Researcher: One arginine on a strand of this target draws the eye, because the starting nanobody meets it with both an acid and an amide. The target is a DUF4440 domain-containing protein from Candidate phyla bacteria, and I have these two chains, each numbered sequentially from its first residue rather than by an antibody scheme.
Target sequence: MKDEKWGEVLDRILTNFKVLSREQTKEGVSDIETLIFEAPIGKIKMVRTVKPVVLDKKIIGAHRRGKSAAQYEYIYSPDEKSSTLAVYREVGGEWEAVDADNLIK
Starting nanobody: EVQLQESGGGLVQAGGSLRLSCAASGSTFRTEDLGWYRQAPGKQREVVAVINPKGRTNYVDSVKGRFTISRDNAKNTVYLQMNSLKPEDTAVYYCNVLGLFYLSDDEWGKGTLVTVSS

Co-folded model of the target and the binder:
Amino acid sequence: MKDEKWGEVLDRILTNFKVLSREQTKEGVSDIETLIFEAPIGKIKMVRTVKPVVLDKKIIGAHRRGKSAAQYEYIYSPDEKSSTLAVYREVGGEWEAVDADNLIK
Amino acid sequence: EVQLQESGGGLVQAGGSLRLSCAASGSTFRTEDLGWYRQAPGKQREVVAVINPKGRTNYVDSVKGRFTISRDNAKNTVYLQMNSLKPEDTAVYYCNVLGLFYLSDDEWGKGTLVTVSS
């Protein structure tokens, strides 16, 4: 899900539902946004992950701003990103996955 | 695409019971989270019960303990058993795939009317 579409979905959630938490974290090269909100059917958790596209695996010579050569194992695109959205609803105290496309039409 | 047809509504006295059925056509019934929704006069359509493909269910607070959603995958049918009916349960009931936003009227069937009298 691209940034523009995600922003649209996020605005609709903020307008229609009570947001319980919204966190942004980084795991390696991935940026992760986790949103938990209340819907009439119970709590919903959305996890959006954005990471650079992997181009190759090389040592030094990769375009990596701000990192030492010894720290990389992969060559990442400097401008291409990939993103995923995982959606869960709380059922019986546990997070159960739901089809994101149907849920956020 | 899943096509859904509701049936089983009617007039019932408060405290009574009804069982609604939703017949699905198309190939994706078994993989979808499915819900029952209702729309009372002058109100927005709201979800009341949800069932996932594994048979796990959720209910809004106003129907917990009174309504039971179930699915029969062999018949491609989802049911809503409504017990201890109250006048505020009066509405047109619809089934559909689970969604957060109720954006298009053309994705809904005709529904089935439930009227609960005192």
């Amino acid at each position: 899900m691209k940034d523009e579409k995600w922003g649209e979905v996020l605005d609709r959630i903020l307008t229609n539902f009570k947001v319980l938490s919204r966190e942004q974290t980084k795991e390696g090269v991935s940026d992760i946004e986790t949103l938990i909100f209340e819907a009439p059917i119970g709590k919903i958790k959305m996890v959006r992950t954005v990471k650079p596209v992997v181009l190759d695996k090389k040592i030094i010579g990769a375009h990596r701003r701000g990192k030492s050569a010894a720290q990389y194992e992969y060559i990442y695109s400097p401008d291409e990103k990939s993103s995923t959205l995982a959606v869960y609803r709380e059922v019986g105290g546990e997070w159960e996955a739901v089809d994101a496309d149907n849920l956020i039409k | 695409e899943v096509q859904l047809q509701e049936s089983g509504g009617g007039l019932v006295q408060a405290g009574g019971s009804l069982r609604l059925s939703c017949a699905a056509s198309g190939s994706t019934f078994r993989t979808e989270d499915l819900g029952w929704y209702r729309q009372a006069p002058g109100k927005q359509r709201e979800v009341v019960a949800v069932i996932n493909p594994k048979g796990r269910t959720n209910y809004v607070d106003s129907v917990k303990g009174r309504f039971t959603i179930s699915r029969d995958n062999a018949k491609n049918t989802v049911y809503l058993q409504m017990n201890s009916l109250k006048p505020e349960d009066t509405a047109v009931y619809y089934c559909n795939v689970l969604g957060l936003f109720y954006l298009s009227d053309d994705e809904w069937g005709k529904g089935t009317l439930v009227t609960v009298s005192s």
What does that arginine hold on to, and what surrounds it?

Modeller: Structures and binding outcomes here are all computed, not measured, so read every contact as a modelled one. The arginine is the target's Arg89. The binder's Asp33, in CDR1, forms a salt bridge with it, Asn58 in CDR2 hydrogen-bonds to it, and Val50 lies against it. Nearby, the binder's Arg56 pairs with the target's Glu96. In CDR3, the binder's Leu100 sits among the target's Phe17, Phe37 and Leu103, while Phe101 covers Arg12 and Phe17. So the site mixes charged strand residues with a greasy patch.

Researcher: Start beside that arginine, then. What does the substitution of asparagine 58 to threonine, in CDR2, do?

Modeller: It is predicted to be advantageous, so threonine is carried forward and this design becomes the incumbent. Asn58 hydrogen-bonds to the target's Arg89 and to the backbone of Glu90. Thr58 keeps the Arg89 bond but gives up the one to Glu90, and the binder's Val50 also loses its contact with Ile41. The contacts therefore don't explain the gain. What they do show is that a smaller polar side chain can still serve Arg89.

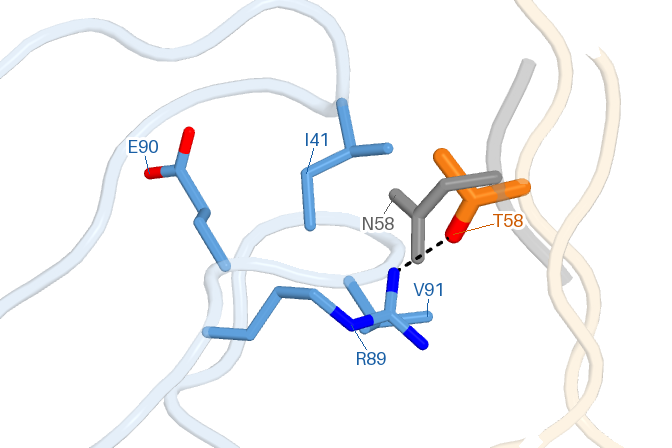
Asparagine 58 to threonine, with the old side chain in gray, the new one in orange and the target's Ile41, Arg89, Glu90 and Val91 in blue. Dashes in these pictures mark polar contacts in a single prediction; the text goes by what most predictions agree on, which may be fewer bonds.

Researcher: Now CDR3: leucine 103 to aspartate. How does an acid fare there?

Modeller: Predicted affinity increases, and aspartate 103 joins threonine 58 in the new incumbent. Leu103 rests on the target's Lys105, whereas Asp103 forms a salt bridge with Arg12. A likely reason is the charge match: an acid suits a basic neighbour better than a greasy side chain does. Next door, the binder's Phe101 now reaches Asn16, though it leaves Ile104.

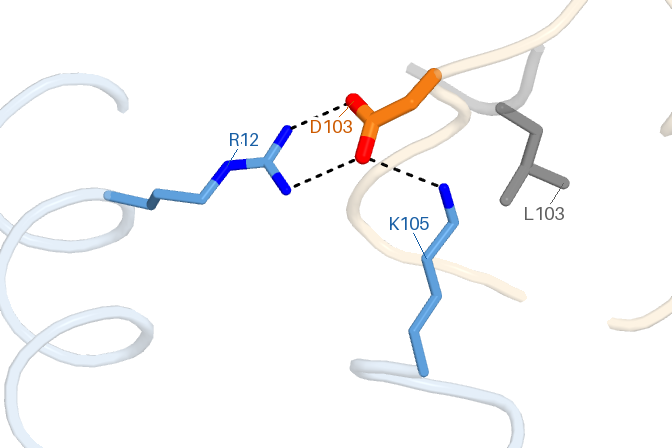
Leucine 103 to aspartate, shown with the target's Arg12 and Lys105.

Researcher: Back to position 58. Does threonine 58 to serine, which removes one methyl group, change anything?

Modeller: It is predicted to be tolerated, with no real change in rank, so the incumbent keeps its threonine. Thr58 touches the target's Ile41 and hydrogen-bonds to Arg89; Ser58 keeps only the hydrogen bond. Both carry a hydroxyl, which may be why they rank alike. The binder's Asp33 also loses its salt bridge with Arg89 in this model, yet the ranking doesn't suffer.

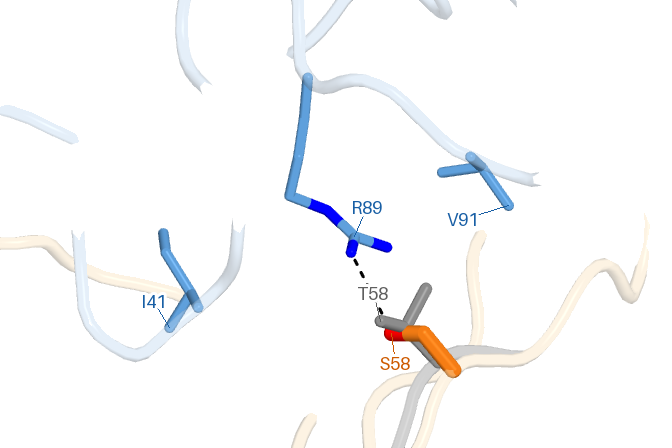
Threonine 58 to serine, near the target's Ile41, Arg89 and Val91.

Researcher: And tyrosine 102 to leucine, in CDR3, which swaps a polar aromatic for a plain aliphatic?

Modeller: The two designs rank level, so tyrosine stays. Tyr102 only grazes the target's Lys105, and Leu102 has no lasting contact at all. With so little at stake at this position, a neutral result is unsurprising. Some charge pairs further off disappear too, Lys54 with Glu96 and Arg56 with Glu94, without a visible cost.

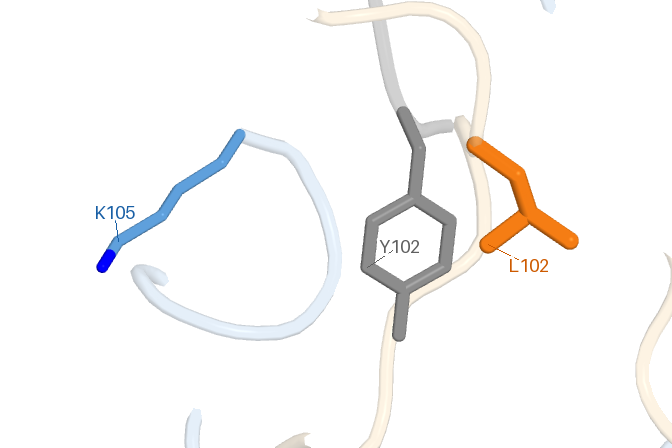
Tyrosine 102 to leucine, with the target's Lys105.

Researcher: Leucine 100 is in the middle of CDR3. What happens with leucine 100 to phenylalanine, a larger and aromatic side chain?

Modeller: It is expected to be a weaker binder, and the incumbent stands. Leu100 nestles against the target's Phe17, Phe37 and Leu103, and its backbone bonds to the backbone of Leu103. Phe100 keeps the backbone bond and Leu103, but trades both phenylalanines for Ile44. The bulkier ring probably fits this patch less well, even though it is just as greasy.

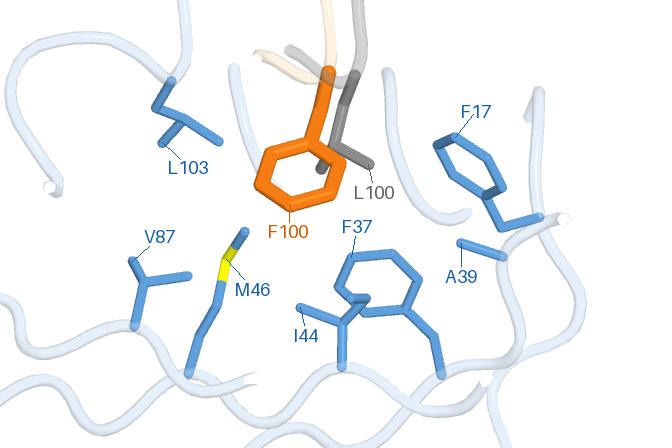
Leucine 100 to phenylalanine among the target's Phe17, Phe37, Ala39, Ile44, Met46, Val87 and Leu103.

Researcher: Over to CDR1: glutamate 32 to arginine, a full reversal of charge?

Modeller: Tolerated, by the predictions, with no clear shift either way; glutamate remains. Glu32 hydrogen-bonds to the target's Asn102 but lies close to Asp99, which has the same negative charge. Arg32 removes that clash of charges and holds on to Asn102. Against this, the binder's Asp33 loses its salt bridge with Arg89. The two changes may offset each other, though the contacts can't prove it.

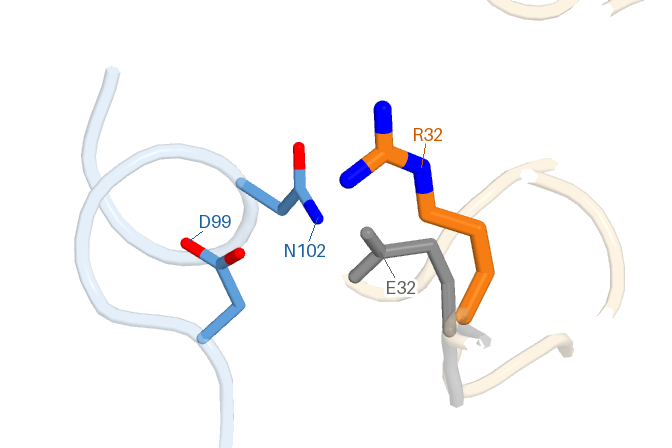
Glutamate 32 to arginine, beside the target's Asp99 and Asn102.

Researcher: Next, three substitutions at once: glutamate 32 to leucine, aspartate 33 to tryptophan and aspartate 103 to serine. How does the set rank?

Modeller: Far lower than the incumbent, which is unchanged. Leu32 has only a faint contact with the target's Asn102, where Glu32 had a hydrogen bond. Trp33 lies against Val98 and Asp99 instead of pairing with Arg89. Ser103 finds no steady partner, so the salt bridge to Arg12 is gone. Losing two acids that face two arginines is a plausible reason for the large drop, but the design can't say which substitution does the harm.

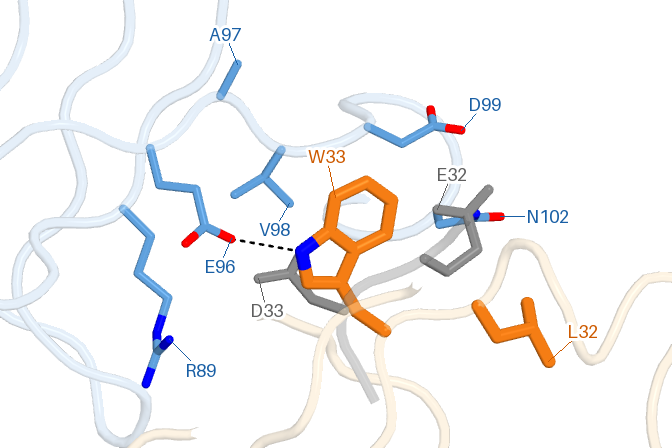
Aspartate 33 to tryptophan and glutamate 32 to leucine, with the target's Arg89, Glu96, Ala97, Val98, Asp99 and Asn102.

Researcher: What about glutamate 107 to phenylalanine, near the end of CDR3?

Modeller: No meaningful difference is predicted, and glutamate 107 is retained. Glu107 scarcely meets the target's Lys105, while Phe107 lies firmly against it. That extra contact seems to buy nothing, perhaps because a charged lysine is a modest partner for a greasy ring. Small shifts elsewhere, such as Phe101 exchanging Asn16 for Ile104, don't settle the matter.

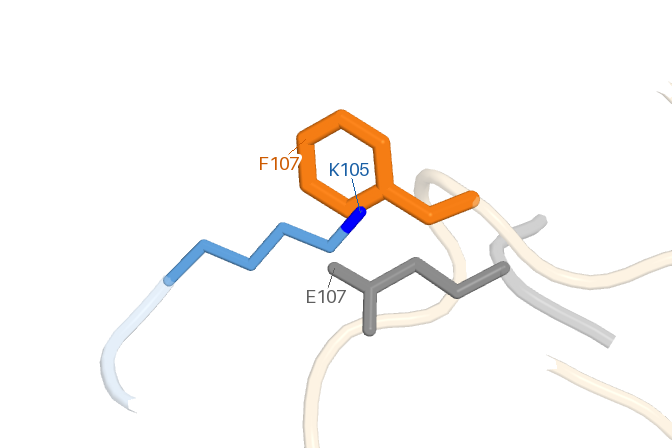
Glutamate 107 to phenylalanine, facing the target's Lys105.

Researcher: Another set of three: glutamate 32 to threonine, threonine 58 to alanine and leucine 100 to methionine?

Modeller: This combination is predicted to be strongly damaging, so none of it is kept. Met100 holds every contact that Leu100 had, including the backbone bond to the target's Leu103. Thr32 loses the hydrogen bond to Asn102, and Ala58, with no polar group on its side chain, loses the one to Arg89. Those losses may contribute, but the three substitutions aren't separated, and methionine isn't cleared just because its contacts look intact.

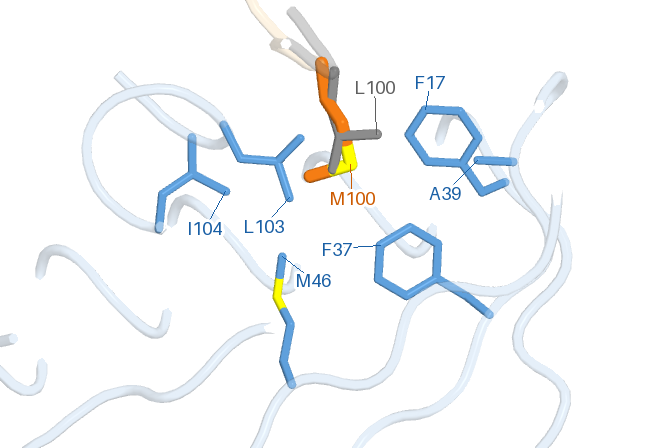
Leucine 100 to methionine, with the target's Phe17, Phe37, Ala39, Met46, Leu103 and Ile104.

Researcher: Then take position 100 alone again: leucine 100 to glycine, which leaves no side chain?

Modeller: Predicted affinity decreases sharply, and leucine stays. Leu100 fills the space by the target's Phe17, Phe37 and Leu103. For Gly100 the model gives no placement that can be trusted, so its new contacts can't be described. The likely reason is simple: glycine has nothing to offer a greasy patch.

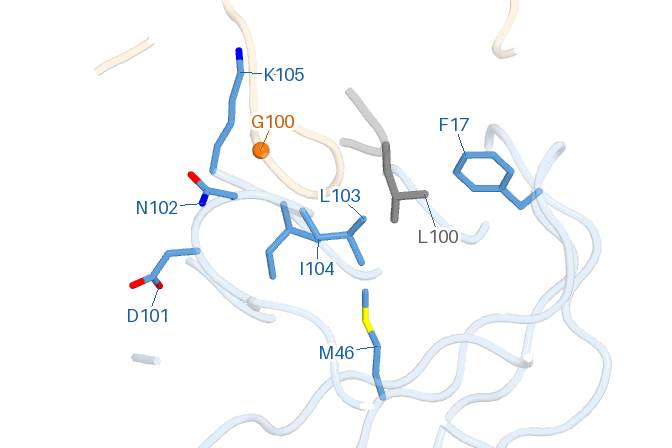
Leucine 100 to glycine, laid onto the earlier pose near the target's Phe17, Met46, Asp101, Asn102, Leu103, Ile104 and Lys105.

Researcher: Three more in CDR3 together: leucine 98 to isoleucine, glycine 99 to arginine and aspartate 106 to asparagine?

Modeller: The set ranks higher, and all three enter the new incumbent alongside threonine 58 and aspartate 103. Leu98 touches the target's Leu103, while Ile98 moves to Ile41. Gly99 makes only slight contact, but Arg99 hydrogen-bonds to the backbone of Asn102. Position 106 has no steady contact before or after. The new hydrogen bond is a reasonable candidate for the gain, yet the credit can't be divided from this design alone. The binder's Glu32 gives up its own bond to Asn102 along the way.

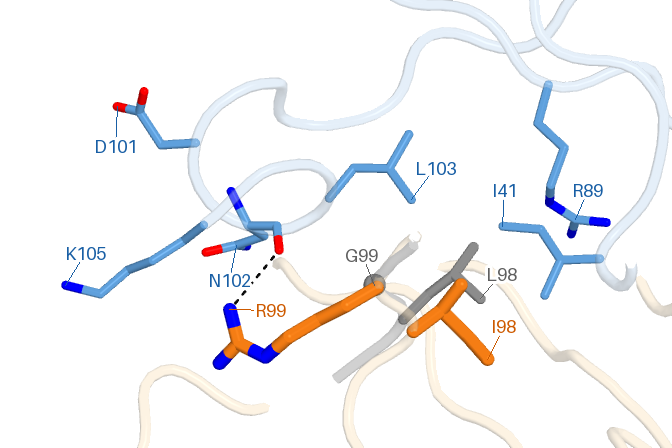
Leucine 98 to isoleucine and glycine 99 to arginine, with the target's Ile41, Arg89, Asp101, Asn102, Leu103 and Lys105.

Researcher: So test one of them: arginine 99 to proline?

Modeller: It is expected to be a weaker binder than the incumbent, which keeps arginine. Arg99 bonds to the backbone of the target's Asn102; Pro99 merely brushes Asn102 and Leu103. Proline's side chain can't form a hydrogen bond, which probably matters here. Glu32 does recover its bond to Asn102, but that isn't enough to restore the rank.

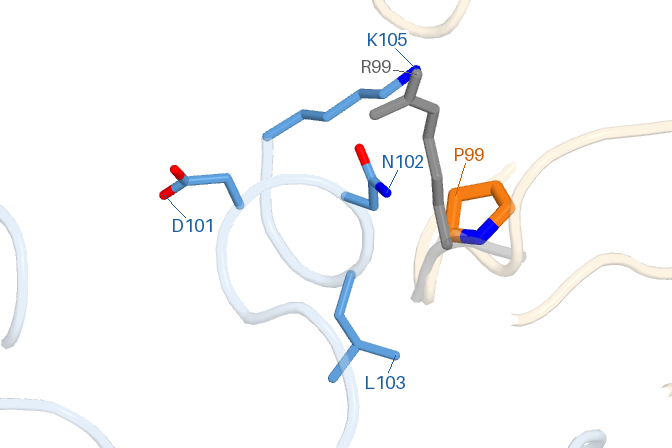
Arginine 99 to proline, near the target's Asp101, Asn102, Leu103 and Lys105.

Researcher: In CDR2, what does lysine 54 to tyrosine do?

Modeller: It is predicted to be badly damaging, so lysine remains. Lys54 forms a salt bridge with the target's Glu96, and Tyr54 has no steady contact. The binder's Arg56 also lets go of Val91, and Asp33 of Arg89. Replacing a positive charge that faces an acid with a neutral ring is a likely part of the loss.

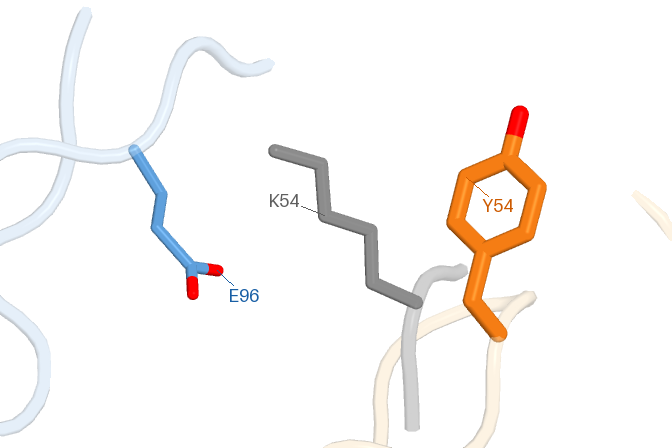
Lysine 54 to tyrosine, with the target's Glu96.

Researcher: Position 58 once more, now threonine 58 to tryptophan, the largest side chain?

Modeller: It ranks far lower, and threonine is kept. Thr58 hydrogen-bonds to the target's Arg89 and rests on Val91. Trp58 has only loose contact with Pro40, Ile41 and Arg89. Nearby, Lys54 loses Glu96 and Arg56 loses its bond to the backbone of Val91. The side chain is probably too big for this spot.

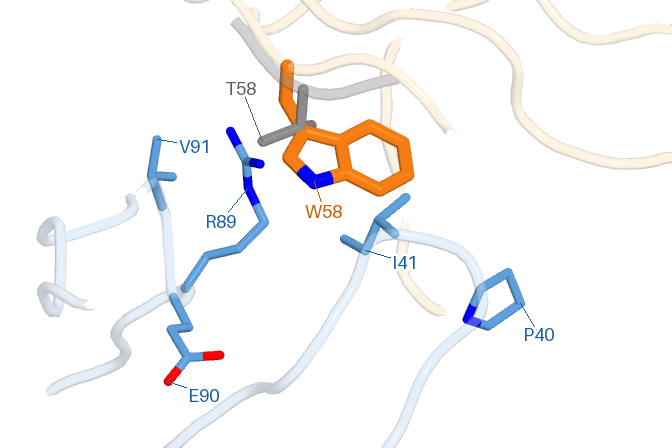
Threonine 58 to tryptophan, with the target's Pro40, Ile41, Arg89, Glu90 and Val91.

Researcher: Another CDR3 set: arginine 99 to alanine, leucine 100 to isoleucine and aspartate 103 to tryptophan?

Modeller: Together they are predicted to be severely damaging, and the incumbent is untouched. Beforehand, Arg99 bonds to the backbone of the target's Asn102, Leu100 fills the greasy patch and Asp103 pairs with Arg12. Afterwards none of the three new residues can be placed reliably. Alanine and tryptophan both lack the charge they replace, which may matter, but blame can't be shared out among the three.

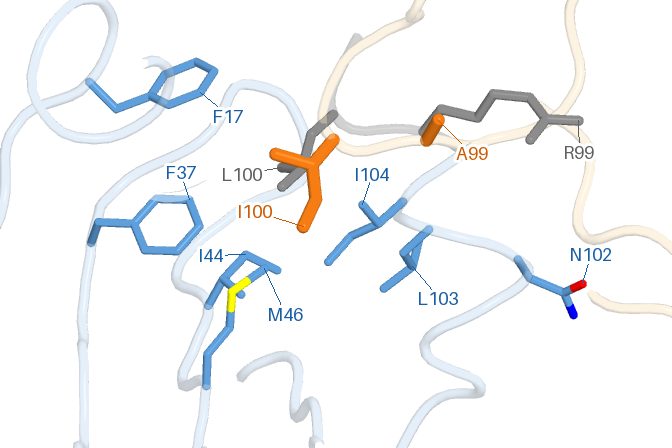
Leucine 100 to isoleucine and arginine 99 to alanine, with the target's Phe17, Phe37, Ile44, Met46, Asn102, Leu103 and Ile104.

Researcher: And threonine 31 to lysine, in CDR1?

Modeller: Its predicted rank is essentially the same, so threonine stays. Thr31 has a marginal contact with the target's Asn102, and Lys31 has no steady one. A residue this far out on the rim has little to lose.

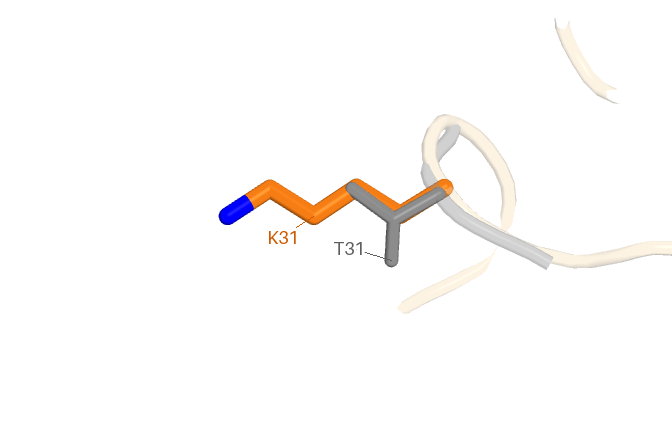
Threonine 31 to lysine, with no target residue close enough to be drawn.

Researcher: Which design stands at the end, and how does it compare with the start?

Modeller: The incumbent carrying threonine 58, aspartate 103, isoleucine 98, arginine 99 and asparagine 106 is the overall best, and it is predicted to bind far more strongly than the starting nanobody.
Final nanobody: EVQLQESGGGLVQAGGSLRLSCAASGSTFRTEDLGWYRQAPGKQREVVAVINPKGRTTYVDSVKGRFTISRDNAKNTVYLQMNSLKPEDTAVYYCNVIRLFYDSDNEWGKGTLVTVSS

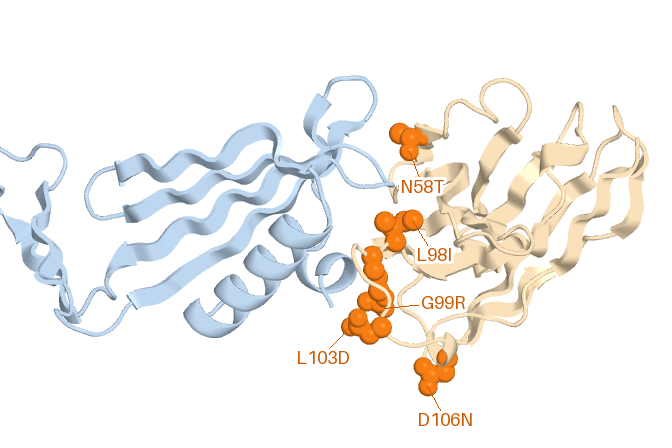
The whole final complex, with the target in pale blue, the binder in pale orange and the side chains that differ from the start as orange spheres.

Researcher: What does this target want from a binder, then?

Modeller: The predictions favor leucine at binder position 100, against the target's Phe17, Phe37 and Leu103. Phenylalanine and glycine each rank lower there on their own; methionine and isoleucine appear only in losing sets, so they remain unproven. At position 58 they favor a small side chain with a hydroxyl, threonine or serine, to meet Arg89. Tryptophan is one to avoid, and alanine is doubtful, having been tried only in company.

Charge should answer charge. Aspartate 103 facing Arg12 beats leucine, and lysine 54 facing Glu96 far outranks tyrosine, although that lysine contact also vanishes in a model that ranks level. Arg56, which reaches Glu94, Glu96 and the backbone of Val91, is never varied, nor are the greasy contacts of Val47, Val50 and Phe101; they look worth keeping, but that is untested. Asp33 pairs with Arg89, yet its importance is uncertain, since it is replaced only within a set and its salt bridge is missing from some designs that hold their rank.

At position 99, arginine is favored over proline for its bond to the backbone of Asn102. The separate worth of isoleucine 98 and asparagine 106 is unknown. The rim is forgiving: positions 31, 102 and 107 each accept the one substitution tried alone, and 32 accepts arginine. Effort is better spent on the greasy patch and the charged strand residues.